Designing a nanobody against a four-helix bundle copper-binding protein

The target is a four-helix bundle copper-binding protein from a Euryarchaeota archaeon: MNEAQRTDRENLIDRCIQDCRICHSVCVATLSHCLRMGGEHADERHIIALQDCADLCKLSEDALIRSSDMMERICRLCGDVCISCAESCESFKDDRSMALCAETCRTCADSCRKLSRASEAYGSRLTSFS

The starting nanobody, numbered sequentially along its chain, is: QVQLQESGGGLVQAGGSLRLSCVASGRTDATDNMVWFRQAPGKERKFVAAIILGVTRYAESVKGRFTISRDNAKNTVHLQMNSLKPEDTAVYYCHSIDLSGGLFYWGKGTQVTVSS

Predicted structure:
């Protein structure tokens, strides 16, 4: 049957778990690819963005699976990190692996954003420090 | 080590169908994580469809019209393209991702041309 028979929130959690698992794996694989390529691919800022995204996606997946009270806050940060990583990957216009990583990160960010509550209002408070 | 060969492209009228195949050689797990991208002349590559870690995904522009599937016995991934539109005209590429080694492979592409 379709997902309409479960709560919308339960479906969002399941989708976010899937997306975080995939994003973690793709970011780790992409980090290895970038180190192997060298040059601009191995730029410190780009490598850190990939590592941060991989770490937050794994943390988010685990928190969602255990229904942590922190899961929404963790996913909100994960969404921000995934967007930063996607932007970093998109700067490589001729690399198909970067295009895949960027798409994967944006999909994960979208799921994380939908799950986290009132991210726009909370984001307004957070942007006062950046 | 892994080689990918796309096939099944061609010229088709709008509303028609094509079935693309991507045959992998070199490793039996090469079709575990597969992605289709497309690129029209002078345009950026665009995501089309993927199977990654057992999950299928589709770009919004093709959802409901395209179906990705995998035939493990033949080490092949297919993209069934129905209700084709002129904007689907592009070279279609398959990618394979070896998540265990961080290795990415891609094919040479197959041309799809949809006439109005």
């Amino acid at each position: 049957m379709n997902e309409a028979q479960r709560t919308d929130r339960e479906n969002l959690i399941d989708r976010c778990i899937q997306d975080c698992r995939i994003c973690h794996s793709v970011c780790v694989a992409t980090l290895s690819h970038c180190l192997r390529m060298g040059g601009e691919h191995a730029d410190e800022r780009h490598i850190i963005a990939l590592q941060d995204c991989a770490d937050l996606c794994k943390l988010s997946e685990d928190a969602l699976i255990r229904s942590s009270d922190m899961m929404e806050r963790i996913c909100r940060l994960c969404g921000d990190v995934c967007i930063s990583c996607a932007e970093s990957c998109e700067s490589f216009k001729d690399d198909r692996s970067m295009a895949l990583c960027a798409e994967t990160c944006r999909t994960c960010a979208d799921s994380c954003r939908k799950l986290s509550r009132a991210s726009e209002a909370y984001g307004s408070r957070l942007t006062s420090f950046s | 080590q892994v080689q990918l060969q796309e096939s099944g492209g061609g010229l088709v009228q709008a509303g028609g169908s094509l079935r693309l195949s991507c045959v992998a050689s070199g490793r039996t797990d090469a079709t575990d994580n597969m992605v289709w991208f497309r690129q029209a002349p002078g345009k950026e590559r665009k995501f089309v469809a993927a199977i990654i870690l057992g999950v299928t995904r589709y770009a919004e522009s093709v959802k409901g019209r395209f179906t990705i599937s995998r035939d493990n016995a033949k080490n092949t991934v297919h993209l069934q393209m129905n209700s084709l539109k002129p904007e689907d005209t592009a070279v279609y590429y398959c990618h394979s991702i070896d998540l265990s080694g961080g290795l990415f492979y891609w094919g040479k592409g197959t041309q799809v041309t949809v006439s109005s």

All structures and outcomes here come from a structure prediction model, and none has been tested experimentally.

What does p.Gly101Glu do in the binder's CDR3, where the glycine's backbone hydrogen bonds to target Arg36? Predicted affinity is higher, and this design becomes the baseline. Glu101 keeps the same backbone bond. A negative charge may suit the neighborhood of an arginine, but no salt bridge appears, so the contacts leave the gain unexplained.

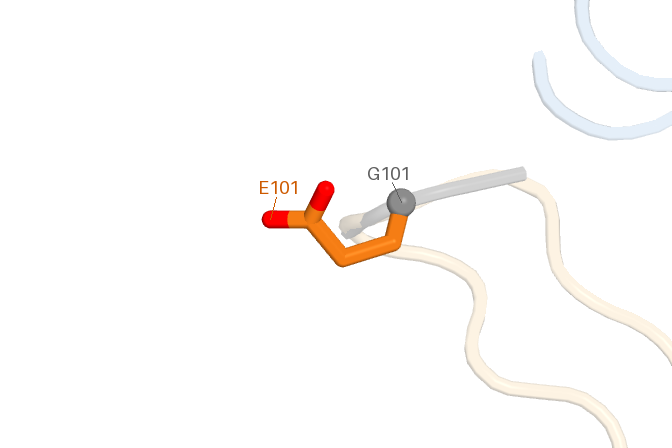
Close-up of p.Gly101Glu, with the old side chain gray and the new one orange; target residues, blue in these views, are too distant to be drawn here. These views use one predicted model apiece and draw its polar contacts as dashes; the text follows the consensus of the predictions, so the two can differ.

How does p.Ile52Arg fare in CDR2, where the isoleucine rests against target Ile22? It ranks far worse, and the baseline stays. The model cannot place the variant with confidence, probably because a long, charged side chain is a poor partner for this hydrocarbon patch.

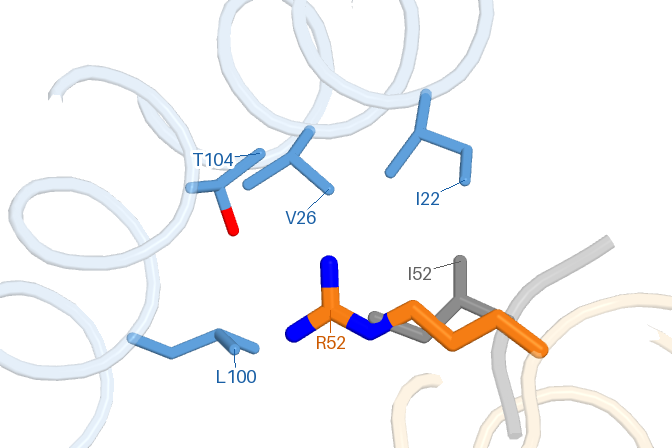
The p.Ile52Arg variant laid onto the baseline pose, with target Ile22, Val26, Leu100 and Thr104.

What about p.Leu99His, replacing a CDR3 leucine that lies against target Ser25 and Val26? The variant is far inferior by the score and is dropped. No reliable pose emerges. Histidine's polar ring may be unable to replace the leucine's greasy contact with the valine.

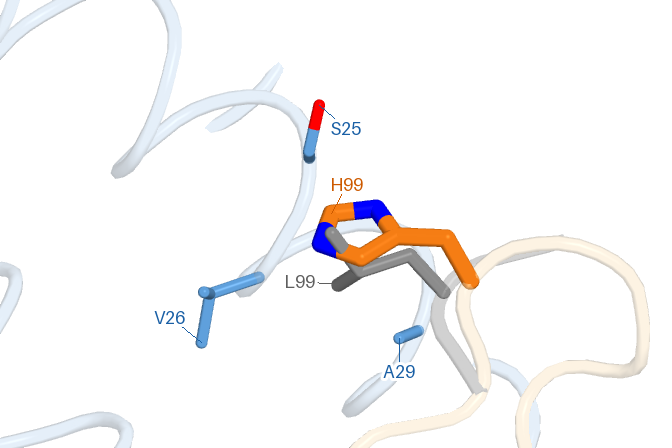
The p.Leu99His variant laid onto the baseline pose, beside target Ser25, Val26 and Ala29.

How does p.Leu99Trp do at that same spot over target Ser25 and Val26? Predicted affinity is much lower, so the binder keeps its leucine. The pose is again uncertain. Tryptophan is amply hydrophobic, but its double ring may be the wrong size or shape here.

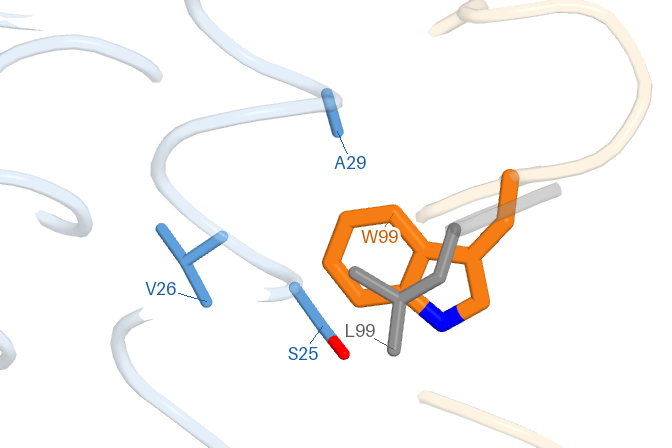
Close-up of p.Leu99Trp with target Ser25, Val26 and Ala29.

What comes of p.Arg57Phe + p.Leu103Arg? In the baseline, CDR2's Arg57 touches and hydrogen bonds to target Thr107, while CDR3's Leu103 only grazes target Arg36. The pair ranks far worse and is discarded. Phe57 contacts target Ile22 and Thr107 without the hydrogen bond, Arg103 brings its positive charge up against target Arg36, and binder Tyr93 leaves target Arg96. Both the lost bond and charge repulsion could contribute, and this trial cannot separate them.

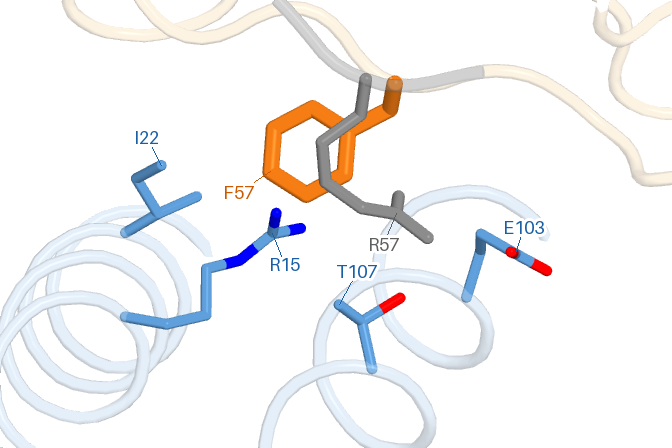
Close-up of p.Arg57Phe with target Arg15, Ile22, Glu103 and Thr107.

Next, what happens with p.Val35Trp + p.Leu99Phe, when CDR1's Val35 touches target Leu100 and the binder's Leu99 covers target Ser25 and Val26? The design is superior by the score, and both mutations join the baseline. Trp35 spans target Val26 and Leu100, while Phe99 keeps the leucine's partners and adds target Ala29. Elsewhere, binder Ile97 gains target Val26, and binder Arg57 trades target Thr107 for a hydrogen bond to Gln18 and a salt bridge with Asp19. Binder Tyr93 loses target Arg96. Fuller coverage of the hydrophobic surface plausibly helps, though neither mutation can be credited alone.

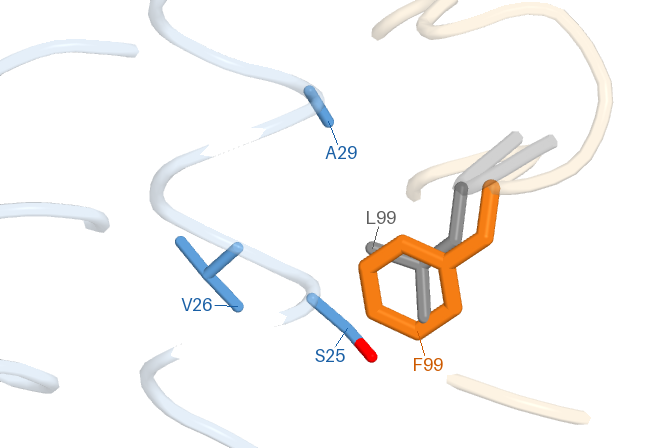
Close-up of p.Leu99Phe with target Ser25, Val26 and Ala29.

What is the effect of p.Phe104Thr, at a CDR3 ring that sits against target Ala29, Thr30, His33 and Ser97? Predicted affinity is far lower, and the baseline holds. The model finds no convincing placement, which suggests that the ring is an anchor too broad for a small threonine to replace.

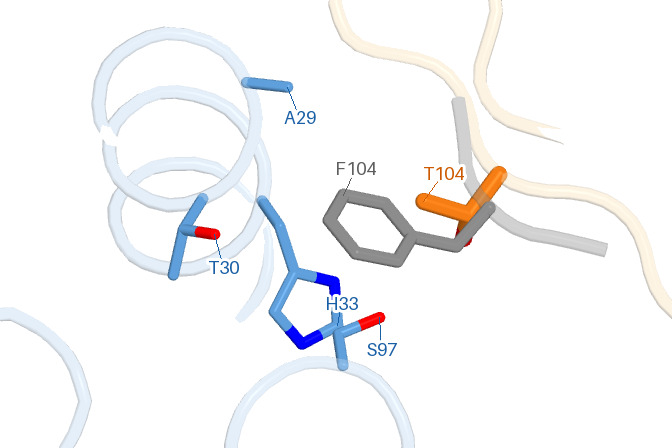
Close-up of p.Phe104Thr with target Ala29, Thr30, His33 and Ser97.

How does the binder respond to p.Arg57Tyr + p.Phe104Met? Its Arg57 bonds to target Gln18 and Asp19, close to the like-charged Arg15, and its Phe104 occupies the site just described. This combination ranks far worse and is set aside, with no dependable pose to inspect. Tyrosine cannot make the salt bridge and flexible methionine lacks a flat ring, so either change, or both, could be responsible.

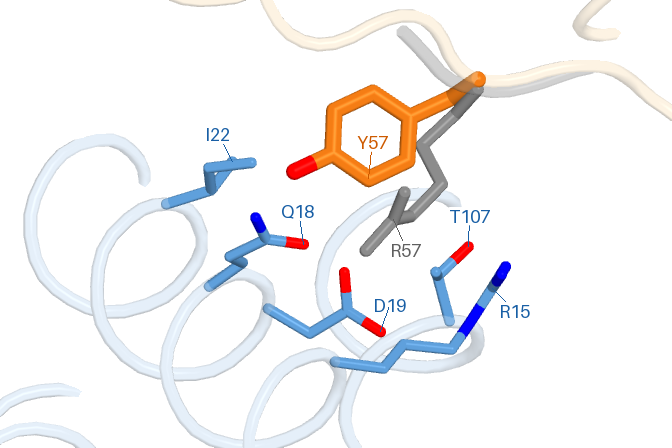
The variant carrying p.Arg57Tyr laid onto the baseline pose, with target Arg15, Gln18, Asp19, Ile22 and Thr107.

Does p.Leu103Tyr matter, given that this CDR3 leucine only brushes target Arg36? The ranking is about the same, and the leucine stays. Tyr103 does settle against the arginine, but an added contact at what seems to be the rim of the interface apparently counts for little.

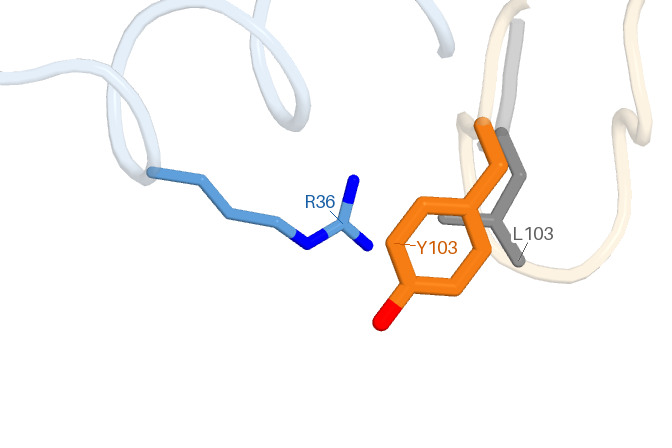
Close-up of p.Leu103Tyr with target Arg36.

What does p.Leu53Trp bring to CDR2, where the leucine contacts target Arg21 and Ile22? Predicted affinity is higher, and the mutation enters the baseline. Trp53 keeps target Ile22 and exchanges Arg21 for Ser25. Its broad ring probably covers this stretch of helix better than leucine does.

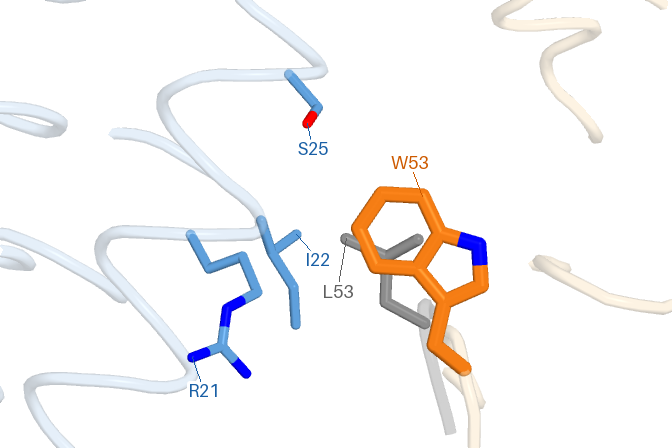
Close-up of p.Leu53Trp with target Arg21, Ile22 and Ser25.

How does p.Phe104Thr fare on this baseline, where the binder's ring touches target Leu100 as well as Ala29, Thr30, His33 and Ser97? It is once more far inferior by the score and is not kept. Thr104 makes only a glancing contact with target Ser97. It seems too short to bridge the two helices that the phenylalanine touches.

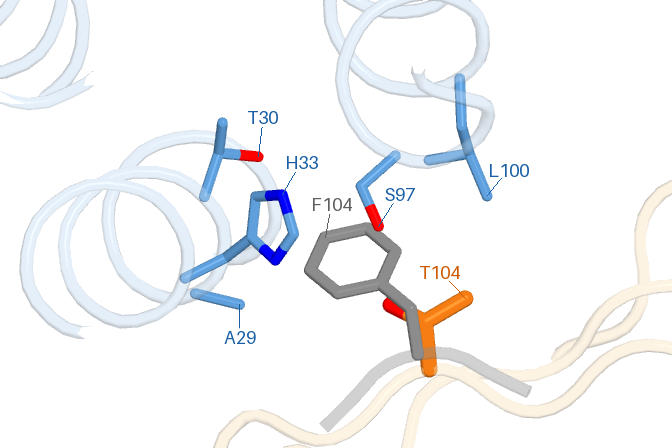
Close-up of p.Phe104Thr with target Ala29, Thr30, His33, Ser97 and Leu100.

What follows from p.Ile97Leu, swapping a CDR3 residue on target Val26 and Leu100 for its isomer? It ranks worse, so the isoleucine remains. Leu97 keeps target Val26 but touches Ala29 in place of Leu100. Binder Phe99 loses that same alanine, and binder Arg57 loses its hydrogen bond to target Gln18. Moving the side chain's branch point seems enough to unsettle the surrounding fit.

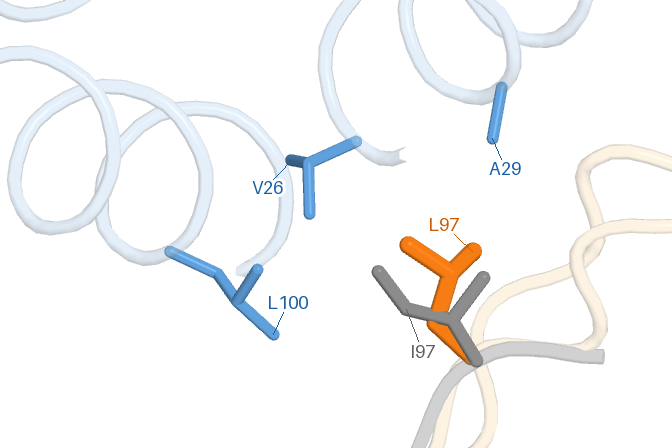
Close-up of p.Ile97Leu with target Val26, Ala29 and Leu100.

And p.Phe104Asp, which puts a charge where the binder's ring meets target Ala29, Thr30, His33, Ser97 and Leu100? Predicted affinity is much lower, and the baseline is unchanged. Asp104 hydrogen bonds to target Ser97 but gives up the ring's packing, and binder Val55 comes away from target Ile22. One polar bond is probably poor compensation for so much lost surface.

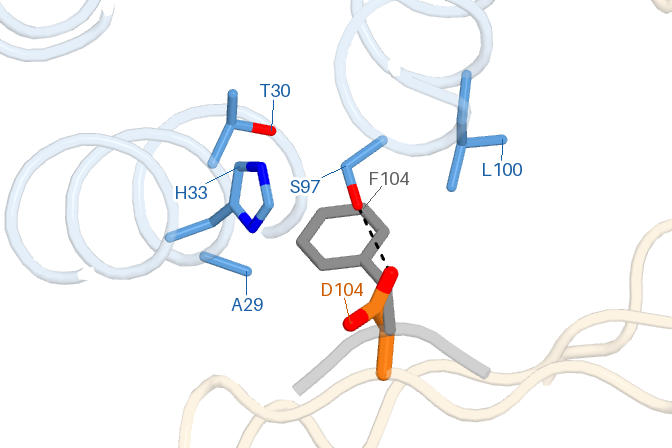
Close-up of p.Phe104Asp with target Ala29, Thr30, His33, Ser97 and Leu100.

Where does p.Ile97Phe + p.Leu103Asp lead, with binder Ile97 on target Val26 and Leu100, and binder Leu103 skimming target Arg36? The pair is inferior by the score and is left behind. Phe97 contacts target Ser25, Val26 and Ala29 but not Leu100, and Asp103 finds no lasting partner. The binder's Glu44 and Phe99 gain target Lys93 and Ile22, respectively, while its Trp35, Trp53 and Val55 each lose a contact. The new ring may crowd its neighbors, although the aspartate could share the blame.

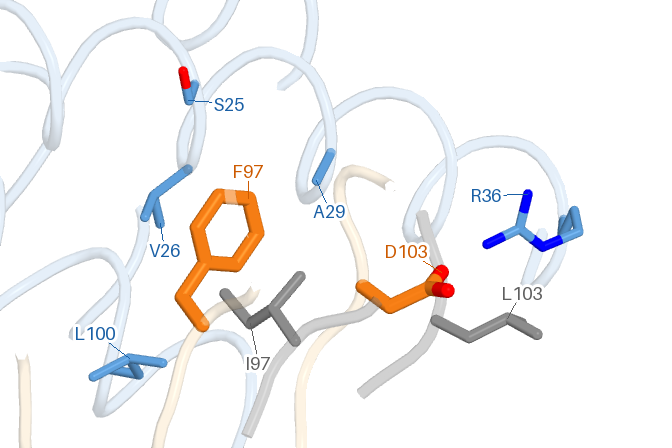
Close-up of p.Ile97Phe + p.Leu103Asp with target Ser25, Val26, Ala29, Arg36 and Leu100.

What changes with p.His95Phe, at a CDR3 histidine lying against target Arg96 and Leu100? The score is essentially level, and the baseline keeps histidine. Phe95 touches the same residues, suggesting that either ring can supply the surface needed here.

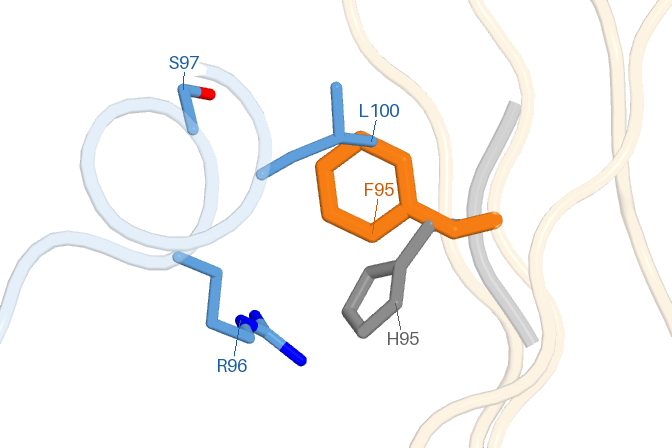
Close-up of p.His95Phe with target Arg96, Ser97 and Leu100.

What does p.Trp53Arg do in CDR2, where the tryptophan covers target Ile22 and Ser25? It ranks far worse, and the tryptophan is retained. Arg53 holds no stable contact with the target, while binder Val55 loses target Ile22 and binder Arg57 no longer rests against target Arg15. The site accommodates leucine and tryptophan, so it likely needs a hydrophobic side chain, and nearby target Arg21 may also repel a positive charge.

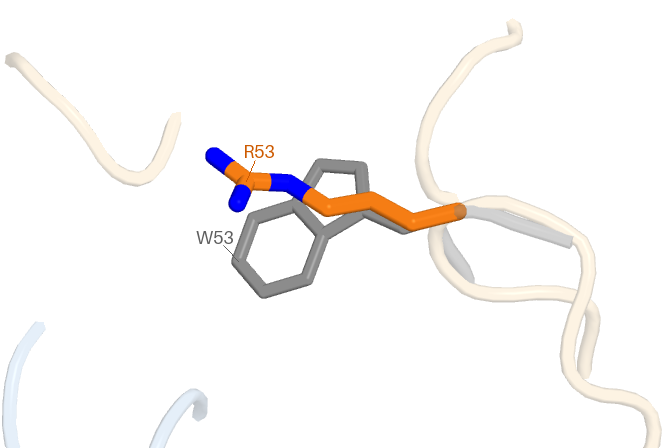
Close-up of p.Trp53Arg with the old binder laid onto the new pose, and no target residue near enough to be drawn.

The best design overall carries p.Val35Trp + p.Leu53Trp + p.Leu99Phe + p.Gly101Glu. It ranks far better than the starting nanobody, and its predicted interface is confident.

Its sequence is: QVQLQESGGGLVQAGGSLRLSCVASGRTDATDNMWWFRQAPGKERKFVAAIIWGVTRYAESVKGRFTISRDNAKNTVHLQMNSLKPEDTAVYYCHSIDFSEGLFYWGKGTQVTVSS

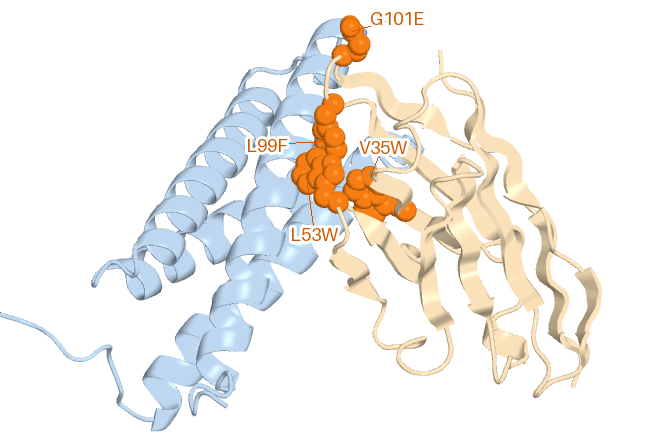
The whole final complex, with the target pale blue, the binder pale orange and the side chains that differ from the start as orange spheres.

For this target, the predictions favor closely fitted hydrophobic side chains across its helices. The binder's Ile52 and Trp53 cover target Ile22, while its Trp35, Ile97 and Phe99 gather around target Val26, with the first two also reaching target Leu100. Binder Phe104 appears to anchor the site around target Ala29, Thr30, His33 and Ser97. Shape matters as well as greasiness: binder position 97 prefers isoleucine to leucine, and position 99 accepts leucine or, alongside Trp35, phenylalanine.

Around this core, the predictions favor glutamate at binder position 101, whose backbone bonds to target Arg36. They also support keeping binder Arg57 beside target Gln18 and Asp19, though it is never replaced on its own. There is more freedom at binder position 95, which takes histidine or phenylalanine, and at 103, which takes leucine or tyrosine. The changes to avoid in the binder, by these predictions, are arginine at 52 or 53, histidine or tryptophan at 99, and a small polar or charged residue in place of the ring at 104.